# Substitutions in a nanobody against a bacterial SCP2 domain-containing protein

Our target was a bacterial SCP2 domain-containing protein.

Target sequence: MKFSFLLYALKIKIQKAAKKSAEFKEHLKEKNFTLVIKTADGKRGRFFTFLNGDVISKKGDDTNANVSLIWKDADSAFKIMASGNNEETMKALQNGILKLEGDAQLALWFTGTIKMMMKA

Starting nanobody, numbered sequentially: QVQLQESGGGLVQPGGSLRLSCAASGSISSIEVGGWYRQAPGKQREPVAISDDRGYTIYAEPVKGRFTISRDNAQNKVYLQMNSLKPEDTAVYYCWLLFYGEDPASWGQGTQVTVSS

Modelled complex:
């Protein structure tokens, strides 16, 4: 529940930042792709499709997403994502709490996008 | 289980037009989000056009003004009208549909579009 709400809040924050900042909206135009953030058991997740400066996001999975961020479980995901600490995210990737499937360059772009959004 | 079938692809000269159709079978609910993706040789699959359940449409910049996504929610169909086609539009085109209450989103098998003189 906390994890699913955090993902919904993330969608809203991205959309609001794109409306308020032309610079952020221009940044979003750099990549057109779909990213999924989900739990390994497949019970919780949300996709984000970035297209021409906009994002469309719904609860659920997309098995052909360009990149998937797969958390071992929802509690670990919430704790680390809510911290906003990129170092903890990298540690989670190194120790298997977070798995990356697909295009790592798109995952890096996404994390940089979130960092840019949080500074605004 | 939902199955999607694209049709309308083919070989066309530059400047030509094609209309892609995506028909869904096996679903009892309506389309929440409909879209078209494409994959050119040696490249990753990328979104081209998306239509949400509020009628919002979004297009990739290279196709904006030339492609039009539309949907027939009563028949669970999505279309992509492609005008002024260019060789760089050559790709396999996939429809992608999310139905209310369904998870994950459904993908079609793809239809080849080749734009060549």
């Amino acid at each position: 529940m906390k994890f699913s709400f955090l993902l919904y809040a993330l969608k809203i924050k991205i959309q609001k930042a794109a409306k308020k900042s032309a610079e952020f909206k221009e940044h979003l135009k750099e990549k057109n792709f779909t990213l999924v953030i989900k739990t390994a058991d497949g019970k919780r997740g949300r996709f984000f499709t970035f297209l021409n400066g906009d994002v469309i996001s719904k609860k659920g999975d997309d098995t052909n997403a360009n990149v998937s961020l797969i958390w071992k479980d929802a509690d670990s995901a919430f704790k680390i994502m809510a911290s906003g600490n990129n170092e903890e995210t990298m540690k989670a990737l190194q120790n298997g709490i977070l798995k990356l499937e697909g295009d790592a360059q798109l995952a890096l772009w996404f994390t940089g996008t979130i960092k840019m959004m949080m500074k605004a | 289980q939902v199955q999607l079938q694209e049709s309308g692809g083919g070989l066309v000269q530059p400047g030509g037009s094609l209309r892609l159709s995506c028909a869904a079978s096996g679903s009892i609910s309506s389309i929440e989000v409909g879209g078209w993706y494409r994959q050119a040789p040696g490249k990753q699959r990328e979104p081209v056009a998306i239509s949400d359940d509020r009628g919002y449409t979004i297009y990739a910049e290279p196709v904006k003004g030339r492609f039009t996504i539309s949907r027939d929610n009563a028949q669970n169909k999505v279309y992509l009208q492609m005008n002024s086609l260019k060789p760089e539009d050559t790709a396999v085109y996939y429809c992608w549909l999310l139905f209310y209450g369904e998870d994950p989103a459904s993908w079609g098998q793809g239809t080849q579009v080749t734009v060549s003189s």

Nothing here was measured; every structure and outcome is a prediction.

## Aspartate in place of Ile50

We began with aspartate in place of the binder's Ile50, in CDR2. The predicted verdict: strongly destabilizing for binding. Isoleucine had rested against the target's Thr49, Leu51 and Ile56, and the mutant had no reliable binding pose. Burying a charge on that largely nonpolar patch was probably too costly.

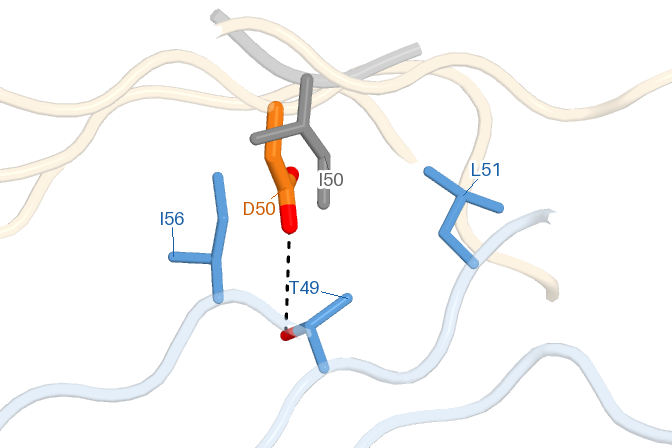
Aspartate in place of Ile50 near Thr49, Leu51 and Ile56, with the old side chain gray, the new orange and target residues blue. Only one of the repeated predictions is pictured each time, with dashes for its possible hydrogen bonds; some don't hold up in repeat predictions, and the text doesn't count them.

## Tryptophan in place of Glu32

Tryptophan in place of Glu32, in the binder's CDR1, was expected to render it far less potent. Glutamate had lain against the target's Lys58 and formed a salt bridge with it. No convincing complex emerged with tryptophan, perhaps because a bulky, neutral ring could not replace that pairing.

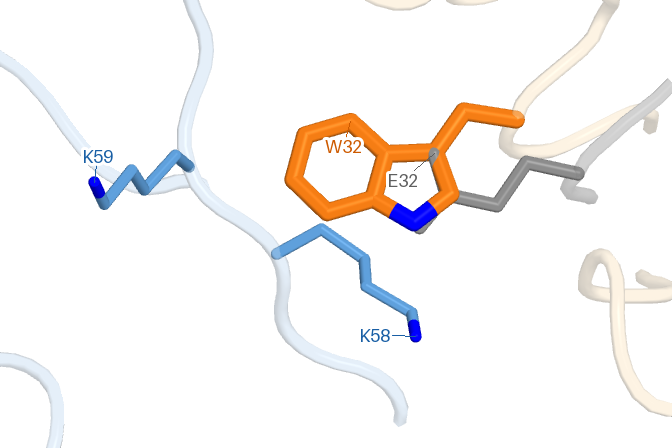
Tryptophan in place of Glu32, beside the target's Lys58 and Lys59.

## Glycine in place of Trp96

Given glycine in place of Trp96, in CDR3, the binder was predicted to bind much worse. Tryptophan had touched the target's Phe47 and hydrogen-bonded to its Asp62. Glycine had no side chain for either job, which plausibly explained why its pose was uncertain.

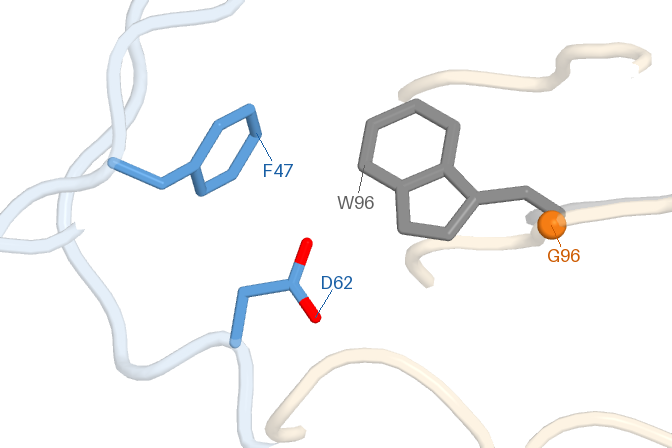
Glycine in place of Trp96, with the target's Phe47 and Asp62.

## Glutamate in place of Val33, glutamine in place of Tyr59

Engineered into the binder together, glutamate in place of Val33 and glutamine in place of Tyr59 greatly loosened predicted binding. Valine, in CDR1, had contacted the target's Lys58, while the tyrosine's backbone, in CDR2, had hydrogen-bonded to the target's Asn52. This mutant could not be placed reliably, and neither substitution could be blamed alone.

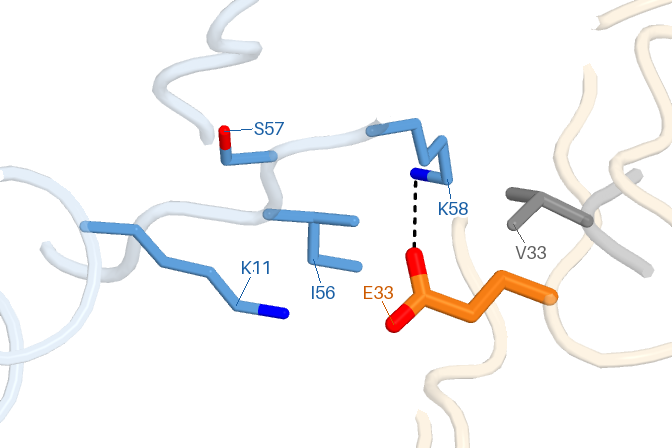
Glutamate in place of Val33, with the target's Lys11, Ile56, Ser57 and Lys58.

## Arginine in place of Ile58

Next came arginine in place of the binder's Ile58, in CDR2. The computed verdict: stabilizing. Arginine kept isoleucine's contacts with the target's Leu51, Asp54 and Ile56 and added a salt bridge to Asp54. Its long stem apparently did the packing while its tip met the acid. This became the best design so far.

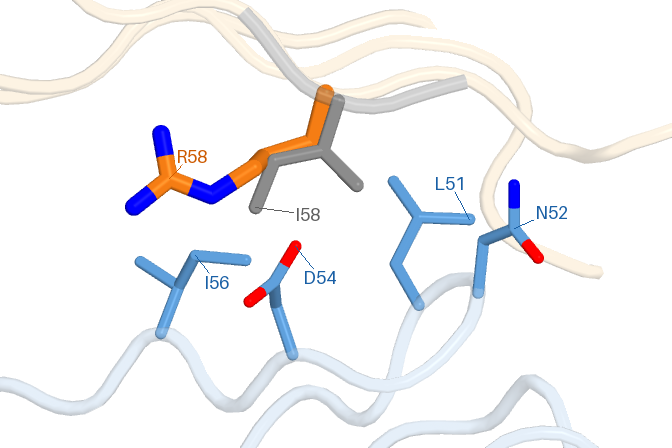
Arginine in place of Ile58, with the target's Leu51, Asn52, Asp54 and Ile56.

## Tryptophan in place of Tyr59

Tryptophan in place of the binder's Tyr59 was expected to leave it far less potent than the best design so far. The backbone bond to the target's Asn52 survived. Elsewhere, the binder's Ala105 gained a backbone bond, but its Ile50 lost the target's Leu51 and its Asp53 lost a salt bridge to the target's Lys58. The larger ring may have unsettled CDR2.

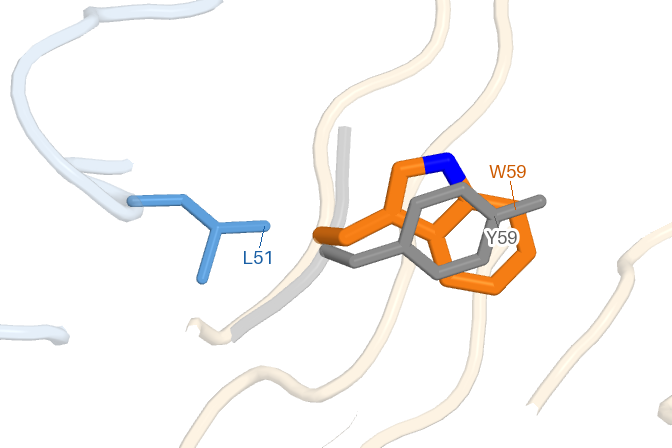
Tryptophan in place of Tyr59, near the target's Leu51.

## Lysine in place of Trp96, arginine in place of Pro104

With lysine in place of Trp96 and arginine in place of Pro104, both in CDR3, the binder was predicted to bind better. Lysine still touched the target's Phe47 and turned the hydrogen bond with Asp62 into a salt bridge. Arginine kept proline's contacts with the target's Asp61 and Thr63 and added a salt bridge to Asp61. Positive charge seemed to suit this acidic loop, though the credit could not be divided here. We carried both forward.

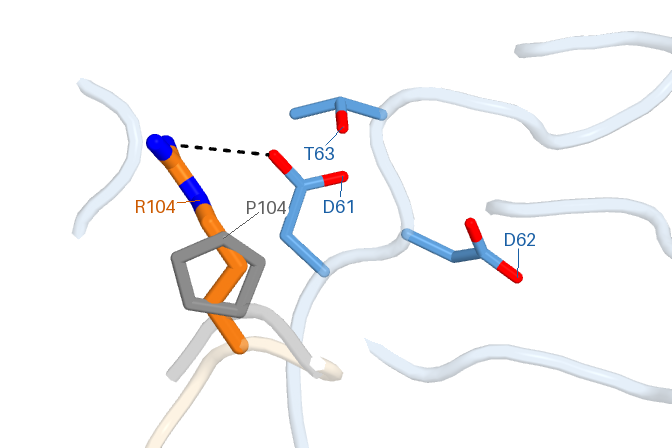
Arginine in place of Pro104, beside the target's Asp61, Asp62 and Thr63.

## Proline in place of Tyr59

Introduced into the best design so far, proline in place of Tyr59 sharply loosened modelled binding. The backbone bond to the target's Asn52 remained, while the binder's Lys96 lost touch with the target's Phe47. Proline may have strained the backbone, but the contacts hardly explained so large a drop.

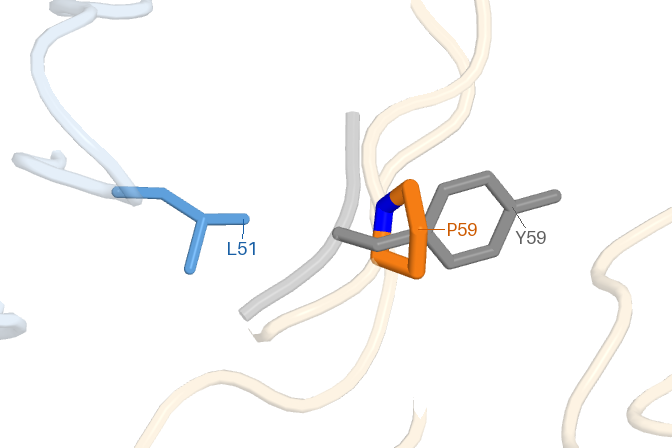
Proline in place of Tyr59, near the target's Leu51.

## Isoleucine in place of Arg58, tryptophan in place of Lys96

This mutant restored two of the binder's starting residues, with isoleucine in place of Arg58 and tryptophan in place of Lys96. The prediction: strongly destabilizing. Packing largely persisted and hydrogen bonds appeared, but the salt bridges to the target's Asp54 and Asp62 were gone. At least one probably mattered, and Arg104 did not make up the difference.

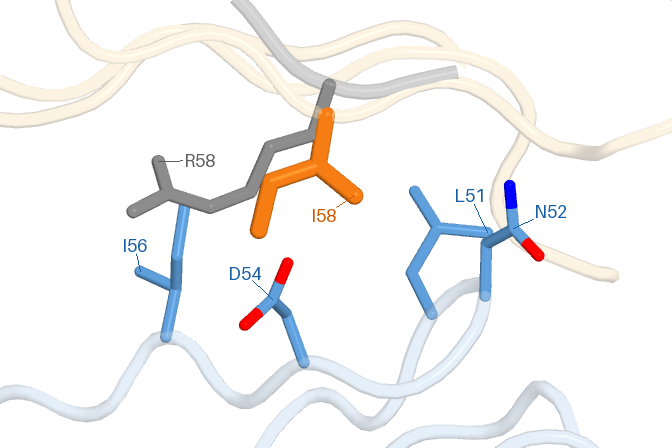
Isoleucine in place of Arg58, with the target's Leu51, Asn52, Asp54 and Ile56.

## Glutamate in place of Arg104

Glutamate in place of Arg104 was expected to make the binder less potent. The salt bridge to the target's Asp61 gave way to two negative charges close together, and contact with its Thr63 vanished. Repulsion was the likely cause.

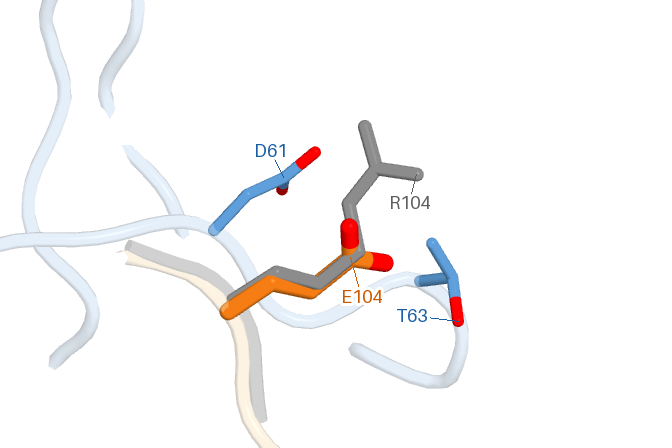
Glutamate in place of Arg104, beside the target's Asp61 and Thr63.

## Isoleucine in place of Arg58

Given only isoleucine in place of Arg58, the binder was predicted to bind about as well as before. Isoleucine gave up the salt bridge but lay against the target's Leu51, Asp54 and Ile56. So arginine's earlier advantage seemed to depend on context, and the double reversal had probably suffered mainly from losing Lys96. We kept Arg58.

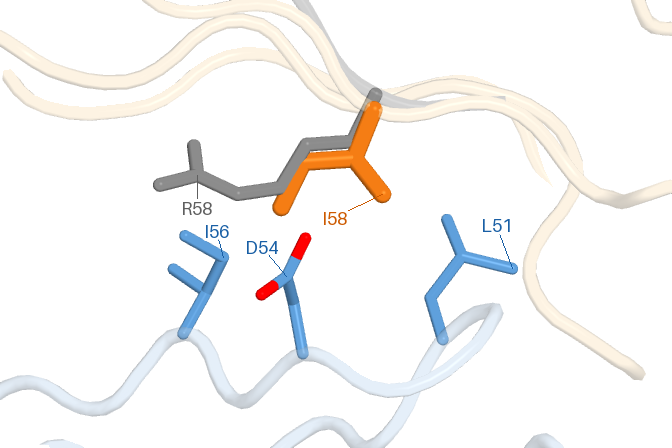
Isoleucine in place of Arg58, against the target's Leu51, Asp54 and Ile56.

## Tyrosine in place of Leu98

Built into the binder's CDR3, tyrosine in place of Leu98 tightened predicted binding. It retained leucine's contacts with the target's Phe47 and Lys58 and added a hydrogen bond to the backbone of Lys59. The binder's Ala105 also reached Phe47. These gains apparently outweighed the loss of Arg104's salt bridge, and this became the best design so far.

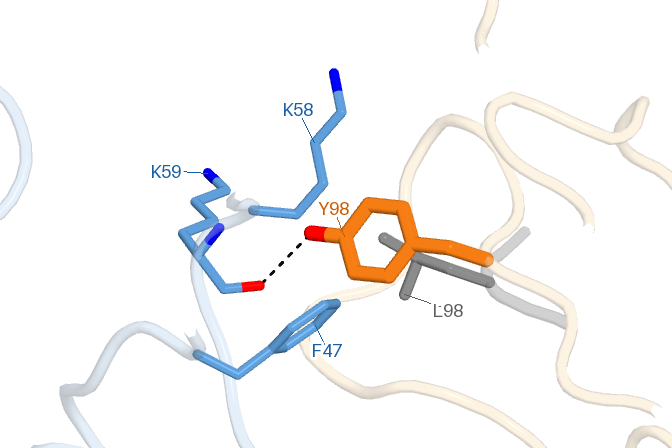
Tyrosine in place of Leu98, with the target's Phe47, Lys58 and Lys59.

## Asparagine in place of Asp103

Then came asparagine in place of the binder's Asp103, in CDR3. The computed verdict: roughly neutral. Contact with the target's Lys59 disappeared, but the backbone-to-backbone hydrogen bond with its Asp61 held, suggesting that the charge was dispensable. We stayed with aspartate.

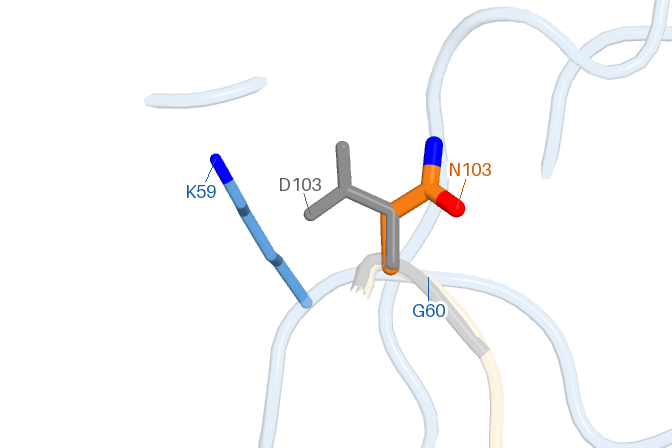
Asparagine in place of Asp103, near the target's Lys59 and Gly60.

## Glycine in place of Asp53

Glycine in place of Asp53, in CDR2, was expected to leave the binder about equally potent. By now aspartate only grazed the target's Lys58, and glycine made no lasting contact, so there was apparently little to lose. Asp53 stayed.

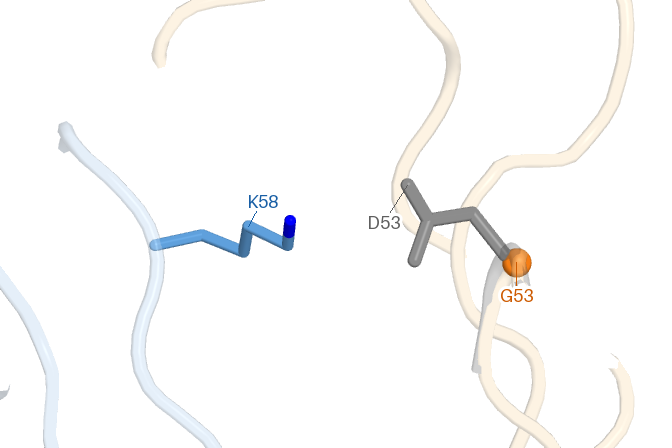
Glycine in place of Asp53, near the target's Lys58.

## Phenylalanine in place of Asp103

With phenylalanine in place of its Asp103, the binder was predicted to bind worse. The backbone bond held, and the ring spread across the target's Lys43, Arg44, Gly45, Gly60 and Asp61. However, the binder's Lys96 lost the target's Phe47, and its Tyr98 lost the target's Lys58. A bulky ring on a polar surface may have displaced more useful packing.

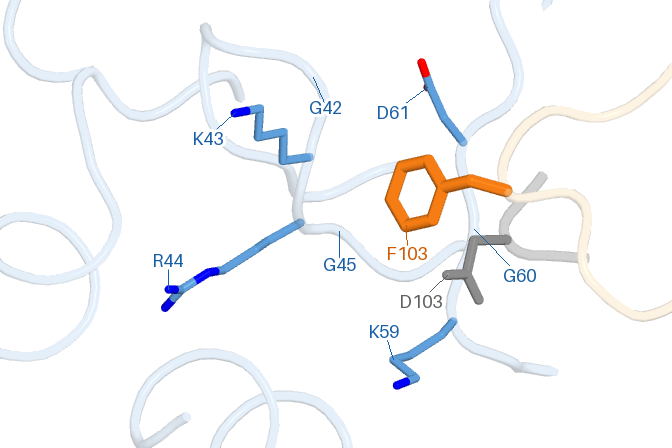
Phenylalanine in place of Asp103, among the target's Gly42 to Gly45 and Lys59 to Asp61.

## Phenylalanine in place of Tyr98

Put into the best design so far, phenylalanine in place of Tyr98 loosened modelled binding. The ring still met the target's Phe47 and Lys58, but without a hydroxyl it lost the bond to the backbone of Lys59. The binder's Ala105 also left Phe47, although Arg104 regained its salt bridge. That pointed to the hydroxyl as tyrosine's advantage.

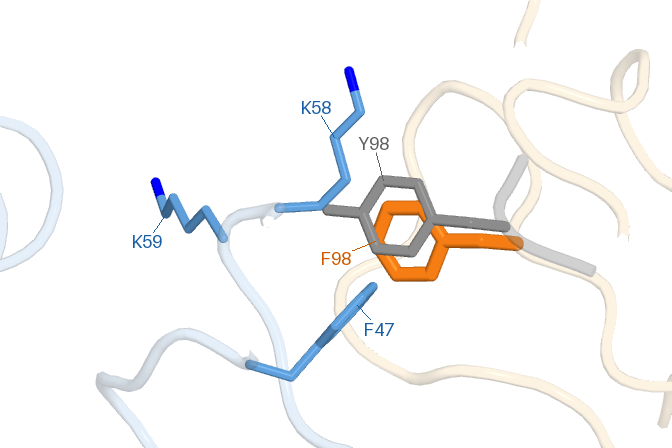
Phenylalanine in place of Tyr98, with the target's Phe47, Lys58 and Lys59.

## Asparagine in place of Asp53

For asparagine in place of the binder's Asp53, the predicted verdict was about neutral. A glancing touch on the target's Lys58 gave way to no consistent contact. As with glycine, this side chain seemed to matter little, and we kept aspartate.

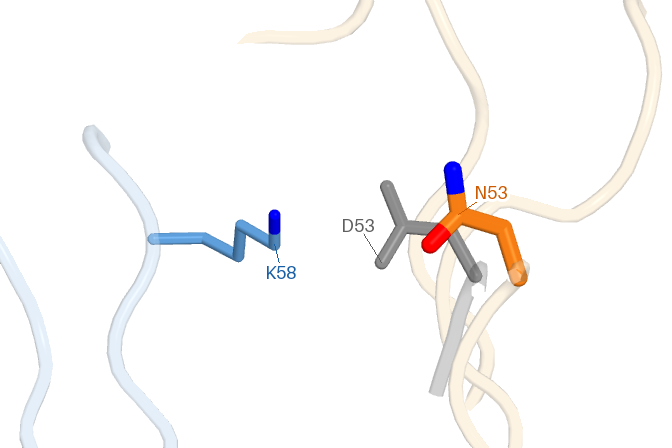
Asparagine in place of Asp53, near the target's Lys58.

## Histidine in place of Tyr59

Histidine in place of Tyr59 was expected to leave the binder's potency about unchanged. The backbone bond to the target's Asn52 persisted, and the binder's Lys96 gained a hydrogen bond to the target's Thr49. A modest aromatic ring perhaps fitted where tryptophan and proline had not. Tyrosine stayed.

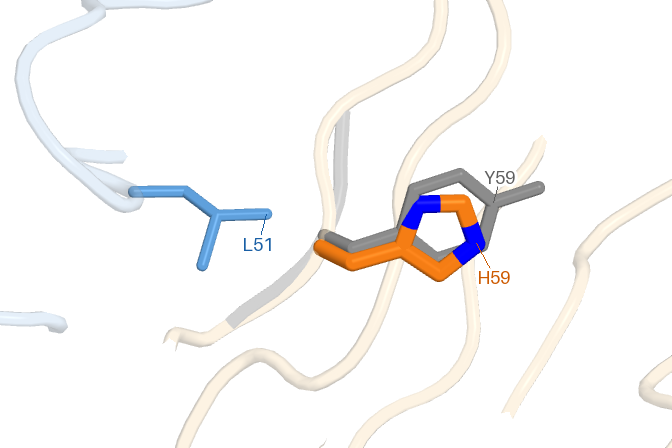
Histidine in place of Tyr59, near the target's Leu51.

## Tryptophan in place of Tyr98, threonine in place of Asp103

Given tryptophan in place of Tyr98 and threonine in place of Asp103, the binder was predicted to bind far worse. Tryptophan touched the target's Phe47, Gly60 and Asp61, but lost Lys58 and the bond to Lys59. Threonine kept only the backbone bond to Asp61. The binder's Gln44, Arg45 and Lys96 also lost packing. Losing tyrosine's hydroxyl plausibly contributed, though neither substitution was tested alone.

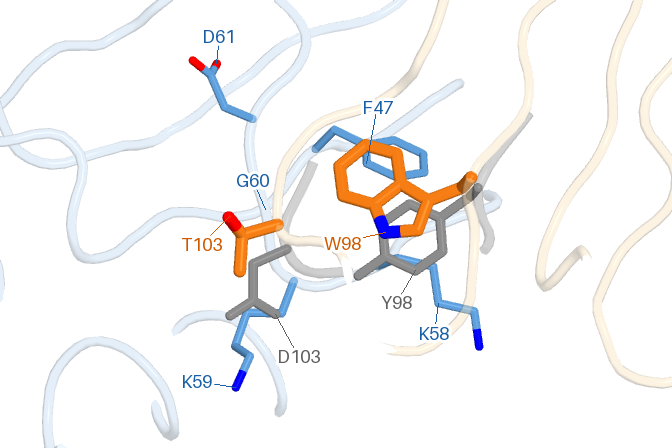
Tryptophan in place of Tyr98 and threonine in place of Asp103, with the target's Phe47 and Lys58 to Asp61.

## What this target wants from a binder

The best design overall carried Arg58, Lys96, Tyr98 and Arg104. It had a confidently modelled interface and was predicted to bind far better than the starting nanobody.

Final sequence: QVQLQESGGGLVQPGGSLRLSCAASGSISSIEVGGWYRQAPGKQREPVAISDDRGYTRYAEPVKGRFTISRDNAQNKVYLQMNSLKPEDTAVYYCKLYFYGEDRASWGQGTQVTVSS

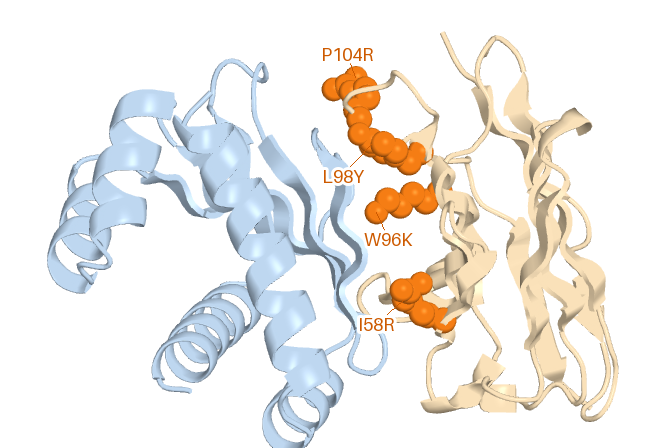
The final complex, with the target pale blue, the binder pale orange and side chains differing from the start as orange spheres.

In CDR3, the predictions favored lysine at 96, touching the target's Phe47 and pairing with its Asp62, and tyrosine at 98, packing while bonding to the target's backbone. Elsewhere they favored nonpolar Ile50 on the target's Thr49, Leu51 and Ile56, and acidic Glu32 against its Lys58. Binder position 58 accepted isoleucine or arginine, with arginine ahead in one setting. Arg104 beat glutamate, although its salt bridge did not last.

The binder's positions 59 and 103 bonded through their backbones, yet preferred a modest aromatic ring and a small polar side chain, respectively, while 53 was permissive. Its framework residues Tyr37, Gln44, Arg45, Pro47, Glu61 and Trp107 also carried the interface, as did Ala105 in CDR3, but were never varied.

The predictions argued against acids at binder positions 50 and 104, glycine at 96, proline at 59, bulky rings such as tryptophan at 32 or 59 and phenylalanine at 103, and removing the hydroxyl from Tyr98.